# A minibinder against a terpene synthase-like protein

The target is a terpene synthase-like protein from Hylaeus volcanicus, or possibly one domain of it.

Target sequence: MSLFVKMFVRLLQLFSNCKEDFAHLITNINLYYQIRDDYFNLYHKEFTTDTNFADDISSGTFTFPVIHAIRNHPEDQQIIHILRRRTKDFYMKRYCIELLEQFGSFDYTRATLEEMDKQIREEIQRLGGNPLLVKCMDDLLDWKQ

Starting binder sequence: RIVRIRLNFRSGDVLEWPVDMDSPKERRDLKMARLAFQAAMQGQLDDPDVQQVLRAFGEALRQ

Predicted complex (target, then binder):
């Protein structure tokens, strides 16, 4: 779980007496940020052997794209098996990522991020607009590149 | 290098997070958290607890 989400879980708890609408907005931003982080950990346009390549697979973490694949292809146990091995092998992790791509899990993740970005911006507007927060969301569109 | 951000609120609550300032990802996460919190708390920026959060995050980022 990213440092951003860890911080905001606790901050939301302490500032929960803020307007209920703010609590909903921040919760959605936290979820968006976590899904974006899950995407960046797994999706690579080019495979490299850097030290943090797909670390979520090595830790056996069931992230957003993985959950989609497992739920939509319950007959295929390969992803679950790979995650349970907690492998550090580059080629086994690459194969897992290729399965996620084949199952459409990255397409689904991108569509989810796009829809959430739209909903978050609409919620910001309903709360009276917030140019600084819109700029933060603009910076968080870097997954589209 | 780990910087520990500690916040003590008027309620008596204490929050603490270790931040790896040598991690570009953690620095970016902290920067985004500060900006998002500042944005979420607009209209309440004179609250001492809000200012403590913003100041502590800003000080960590300058290191």
């Amino acid at each position: 779980m990213s440092l951003f989400v860890k911080m905001f879980v606790r901050l939301l708890q302490l500032f929960s007496n803020c307007k209920e609408d703010f609590a909903h907005l921040i919760t959605n931003i936290n979820l968006y940020y976590q899904i974006r982080d899950d995407y960046f950990n797994l999706y690579h346009k080019e495979f490299t052997t850097d030290t943090n390549f797909a670390d979520d697979i090595s830790s056996g973490t069931f992230t957003f794209p993985v959950i989609h694949a497992i739920r939509n292809h319950p007959e295929d146990q390969q992803i679950i098996h790979i995650l349970r091995r907690r492998t550090k092998d580059f080629y086994m992790k690459r194969y897992c990522i290729e399965l996620l791509e084949q199952f459409g899990s990255f397409d689904y993740t991108r569509a989810t991020l796009e829809e959430m970005d739209k909903q978050i911006r609409e919620e910001i507007q309903r709360l009276g607009g917030n140019p600084l927060l819109v700029k933060c969301m603009d910076d968080l569109l870097d997954w589209k590149q | 290098r780990i910087v520990r951000i500690r916040l003590n609120f008027r309620s008596g609550d204490v929050l603490e997070w270790p931040v790896d300032m040598d991690s570009p990802k953690e620095r970016r996460d902290l920067k985004m958290a500060r900006l998002a919190f500042q944005a979420a708390m607009q209209g309440q920026l004179d609250d001492p607890d809000v200012q403590q959060v913003l100041r502590a995050f800003g000080e960590a980022l300058r290191q």

All structures and effects described here come from computational prediction, and none is measured.

## The surface around target Tyr33 and Asp37

The first variant is Lys25Gln, in the binder's first helix, where the lysine forms a salt bridge with target Asp37. With this mutation, the binder is expected to bind about as tightly as before. The glutamine only grazes Asp37, and binder Phe37 loses contact with target Phe8. The charge pair seems to contribute little, and the starting design remains the parent sequence.

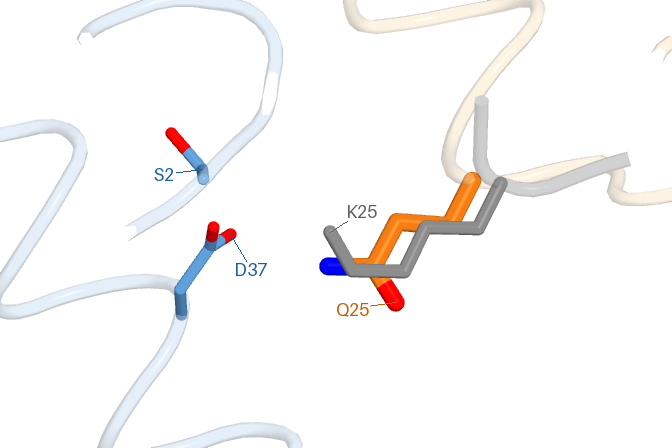
Lys25Gln near target Ser2 and Asp37, with the old side chain in gray, the new one in orange and target residues in blue. Here and below, any dashes link polar atoms that lie close in one sampled model; the discussion ignores those that don't recur across predictions.

Asp29Glu lengthens an acid in the same helix that lies against target Leu3, Phe4 and Tyr33 and hydrogen-bonds to Tyr33 and the Leu3 backbone. Relative to the parent sequence, predicted binding deteriorates. No reliable binding geometry emerges, so it is only an inference that the extra methylene misplaces the carboxylate in this setting. Asp29 stays.

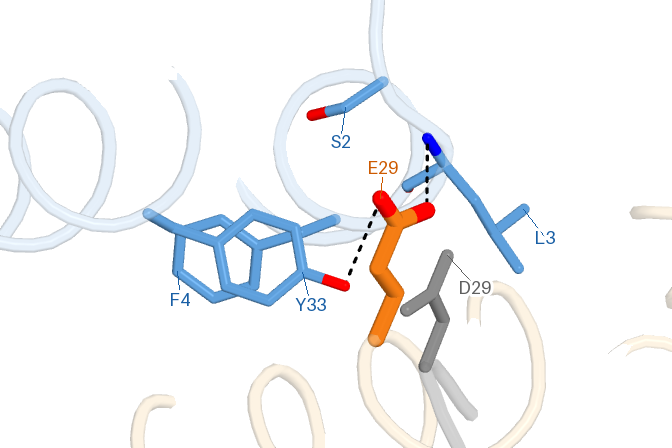
Asp29Glu with target Ser2, Leu3, Phe4 and Tyr33.

One turn along, Met32His replaces a flexible side chain that touches target Phe4, Tyr33, Cys136, Asp139 and Leu140. The predicted outcome is a large gain of affinity. Histidine keeps the contacts with Phe4, Tyr33 and Leu140 and adds a hydrogen bond to Tyr33, while binder Leu35 loosens its contact with target Cys136. A ring that is both flat and polar probably suits a site offering aromatic faces and a hydroxyl group. This variant becomes the parent sequence.

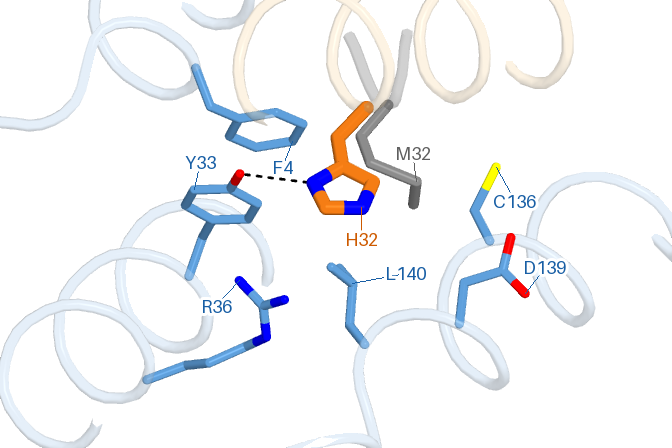
Met32His among target Phe4, Tyr33, Arg36, Cys136, Asp139 and Leu140.

## The patch around target Phe8 and Phe22

Leu30Phe + Ala39Trp + Ala40Phe puts three aromatic residues into the first helix. Leu30 touches target Met7, Ala40 touches target Phe22, and Ala39 rests on target Leu132 and Leu133, with a backbone hydrogen bond to Asn130. With these mutations, the binder is expected to bind far less tightly. The complex cannot be modelled with confidence. Crowding is plausible, but no single mutation can be blamed, and none is kept.

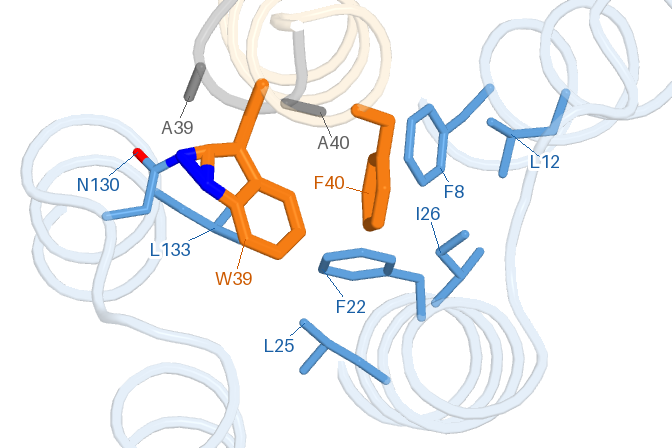
Ala39Trp and Ala40Phe with target residues including Phe8, Phe22, Asn130 and Leu133.

Phe37Gln exchanges a first-helix ring that contacts target Phe8, Leu11 and Phe15 for an amide. Against the parent sequence, predicted binding deteriorates sharply. Glutamine retains only the Leu11 contact, which suggests that this hydrophobic patch needs broad nonpolar cover and offers an amide little in return for shedding its water. Phe37 stays.

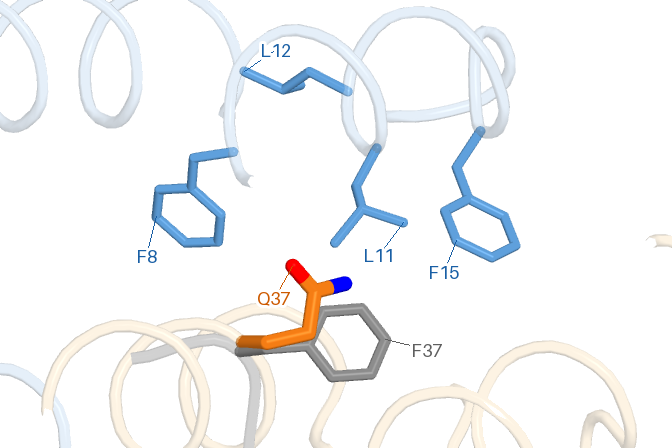
Phe37Gln facing target Phe8, Leu11, Leu12 and Phe15.

Lys25Asp + Glu26His + Phe37Gln combines that mutation with changes early in the helix, where Lys25 pairs with target Asp37 and Glu26 brushes target Leu3. The prediction is a large loss of affinity, and the binder has no dependable placement. Asp25 might repel target Asp37, but Phe37Gln alone already causes a large predicted loss, so the effect of the other two mutations is unknown. The variant is dropped.

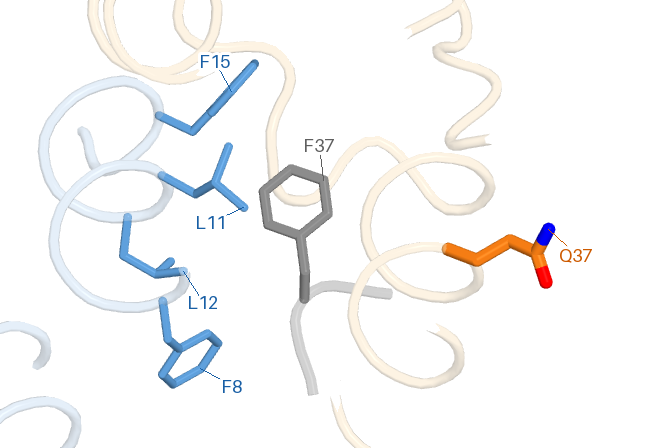
Phe37Gln near target Phe8, Leu11, Leu12 and Phe15, with the variant laid onto the earlier design's pose.

Asp13Tyr + Val19Thr + Ala40Asp spans the second strand and first helix. On the strand, Asp13 touches target Leu14 and Val19 touches target Leu3; on the helix, Ala40 meets target Phe22. With this set, the binder is expected to bind much less tightly. There is no trustworthy structure to inspect. A charge at position 40 could be costly among nonpolar neighbours, although the mutations are not tested separately. The parent sequence stands.

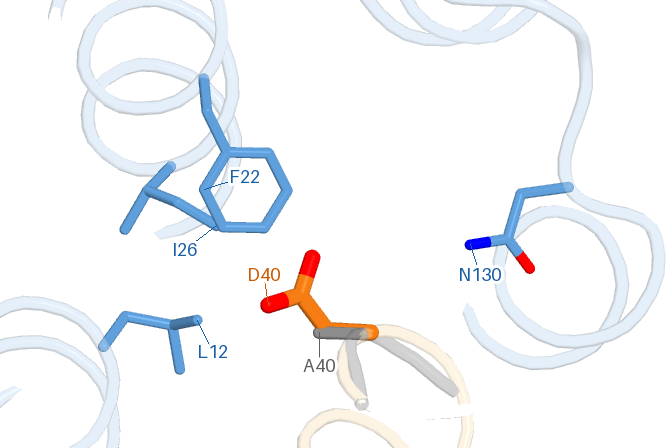
Ala40Asp near target Leu12, Phe22, Ile26 and Asn130, with the variant superimposed on the earlier design's pose.

## The face around target Phe4 and Cys136

Leu35Ala shortens a first-helix side chain that only skims target Cys136. Relative to the parent sequence, predicted binding improves. Alanine makes the same marginal contact, so the contacts do not explain the gain. Leu35Ala joins Met32His in the parent sequence.

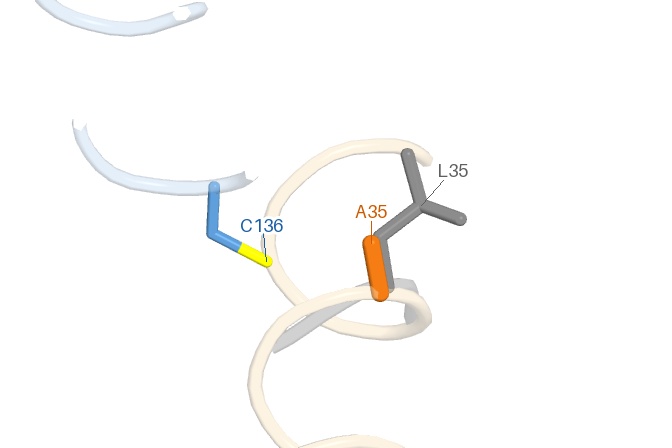
Leu35Ala beside target Cys136.

Asp29Leu substitutes a nonpolar branch for the carboxylate that hydrogen-bonds to target Tyr33 and the backbone of target Leu3. The predicted outcome is a large loss of affinity. No convincing arrangement of the complex is found. Leucine resembles aspartate in shape, but its side chain cannot accept hydrogen bonds, so this site probably needs a polar partner. Asp29 is retained.

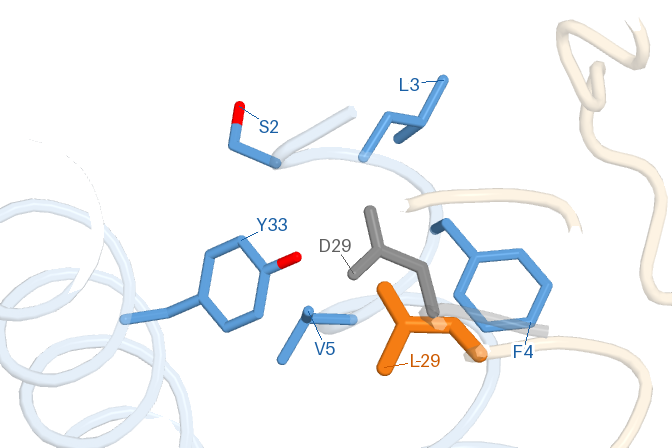
Asp29Leu with target Ser2, Leu3, Phe4, Val5 and Tyr33.

Trp17Phe + Ala36Met + Ala40Leu trims a ring on the second strand and enlarges two helix residues. Trp17 lies on target Met7 and Leu11, Ala36 on target Phe4 and Phe8, and Ala40 on target Phe22. With these mutations, the binder is expected to bind more tightly.

Phe17 keeps the tryptophan's partners and adds target Arg10. Met36 holds on to Phe4 and Phe8 while reaching target Ile29, Leu133 and Cys136, and Leu40 settles against target Phe8. The longer aliphatic side chains plausibly fill space that alanine leaves empty, though the credit belongs to the set as a whole. All three enter the parent sequence.

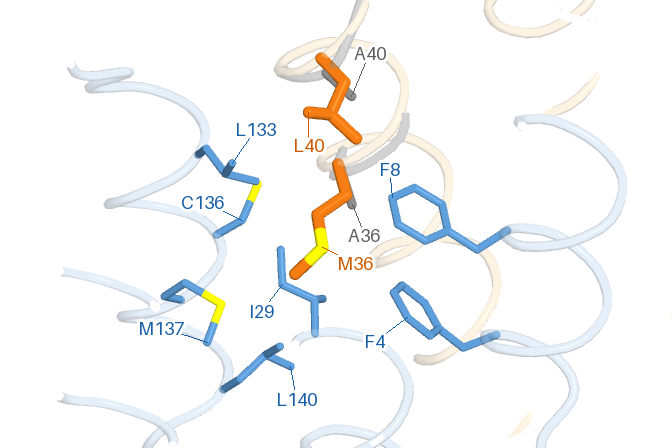
Ala36Met and Ala40Leu with target residues including Phe4, Phe8, Ile29, Leu133 and Cys136.

Asp29Glu now recurs in this updated background, where the aspartate touches target Leu3, Phe4 and Tyr33 but hydrogen-bonds only to Tyr33. Predicted binding persists essentially unchanged. Glutamate preserves those interactions and bonds to the backbone of Leu3 and Phe4, yet it also approaches the negative charge of target Asp37, and the effects may cancel. Given its earlier result, tolerance of the longer acid appears to depend on the surrounding sequence. Asp29 stays.

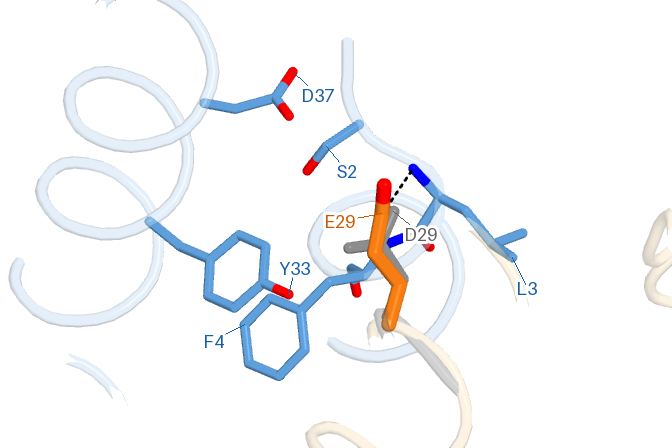
Asp29Glu with target Ser2, Leu3, Phe4, Tyr33 and Asp37.

Met36His places a polar ring where methionine contacts target Phe4, Phe8, Ile29, Leu133 and Cys136. The prediction is no appreciable change in affinity. Histidine trades Ile29 for target Leu140 and keeps the rest. Meanwhile, binder Ala33 gains contact with target Met7, and binder His32 loses its hydrogen bond to target Tyr33. Filling this space may matter more than being strictly nonpolar. The parent sequence keeps Met36.

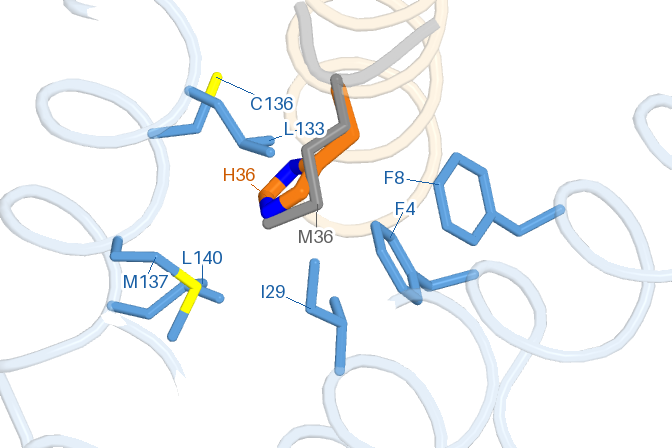
Met36His among target Phe4, Phe8, Ile29, Leu133, Cys136, Met137 and Leu140.

Ala33Phe enlarges a first-helix residue that touches only target Phe4. With this mutation, the binder is expected to bind about as tightly as the parent sequence. The ring also reaches target Met7, Phe8, Leu11 and Leu12, and binder Glu16 gains a backbone hydrogen bond to target Arg10. However, binder Leu40 shifts from target Phe8 to Phe22, so the ring may redistribute packing more than strengthen it. The mutation is not adopted.

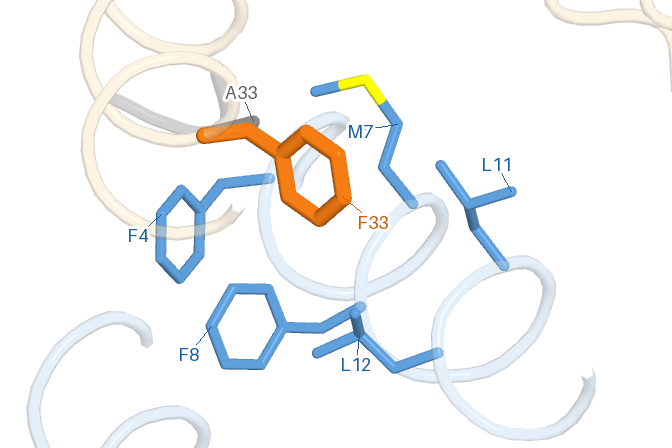
Ala33Phe with target Phe4, Met7, Phe8, Leu11 and Leu12.

## The margins at target Asn130, Leu3 and Tyr33

Ala39Val adds a branch late in the first helix, where alanine sits against target Leu132 and Leu133 and makes a backbone hydrogen bond to Asn130. Relative to the parent sequence, predicted binding deteriorates. Valine still touches both leucines, but its bond to Asn130 is gone, as is the one from binder Gln42. The added bulk probably holds this end of the helix away from the target loop. Ala39 stays.

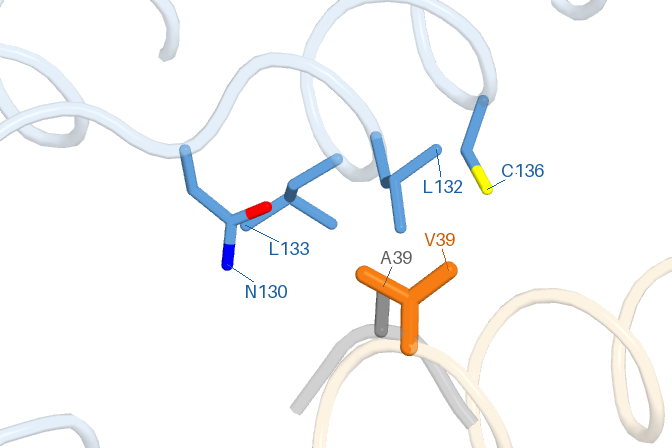
Ala39Val beside target Asn130, Leu132, Leu133 and Cys136.

Glu26Gln neutralizes a residue near the start of the helix that leans on target Leu3. The predicted outcome is no real change in affinity. Glutamine makes the same contact, suggesting that the charge matters little here. The parent sequence is unchanged.

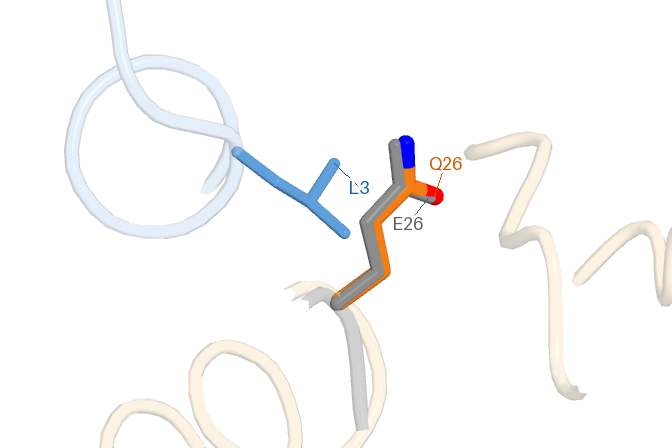
Glu26Gln beside target Leu3.

His32Leu replaces the ring that contacts target Phe4, Tyr33 and Leu140 and hydrogen-bonds to Tyr33. With leucine, the binder is expected to bind less tightly. The hydrogen bond disappears, although the packing survives and extends to target Cys136. Binder Asp29 also gains a bond to the backbone of target Phe4, and binder Ala33 meets target Met7.

Histidine thus outperforms both methionine and leucine in the predictions, and it is retained. Since the Met36His variant loses the same hydrogen bond at no evident cost, the ring's shape may count alongside its polarity.

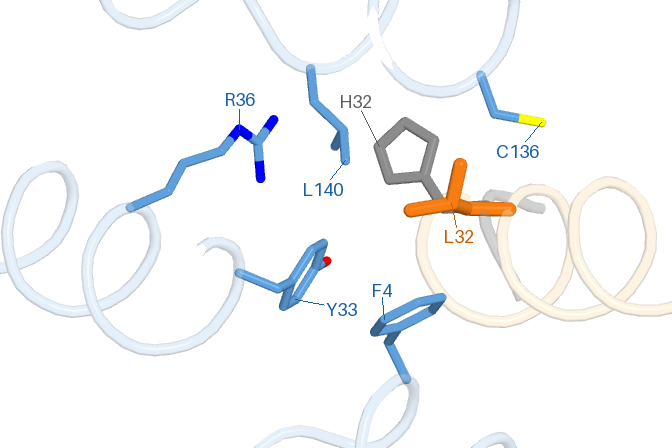
His32Leu among target Phe4, Tyr33, Arg36, Cys136 and Leu140.

## The interface as a whole

The best design carries Trp17Phe + Met32His + Leu35Ala + Ala36Met + Ala40Leu. Its interface is modelled with confidence, and it is predicted to bind far better than the starting design.

Final binder sequence: RIVRIRLNFRSGDVLEFPVDMDSPKERRDLKHARAMFQALMQGQLDDPDVQQVLRAFGEALRQ

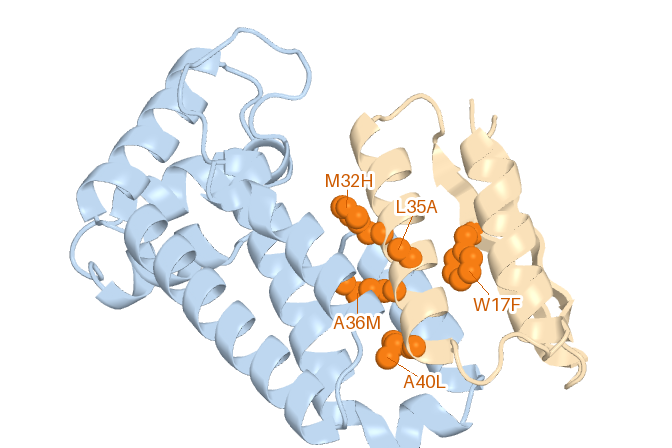
The final complex, with the target in pale blue, the binder in pale orange and side chains that differ from the start as orange spheres.

The predictions favor a binder that covers the target's hydrophobic face, from Phe4 and Phe8 to Leu11 and Phe15, while offering polar partners to target Tyr33 and Asn130. On the binder, that means phenylalanine at 37, histidine at 32 and an acid at 29, most dependably aspartate. Alanine is preferred to leucine at 35 and to valine at 39. Phe17, Met36 and Leu40 are favored as a group, with histidine also tolerated at 36.

The charges at binder positions 25 and 26 each appear dispensable, and extra bulk at 33 brings no predicted benefit. The changes to avoid are a polar amide at 37, leucine at 29 or 32, and a larger residue at 39. Aromatic or acidic residues at 40 also warrant caution, although that evidence comes only from combined mutations.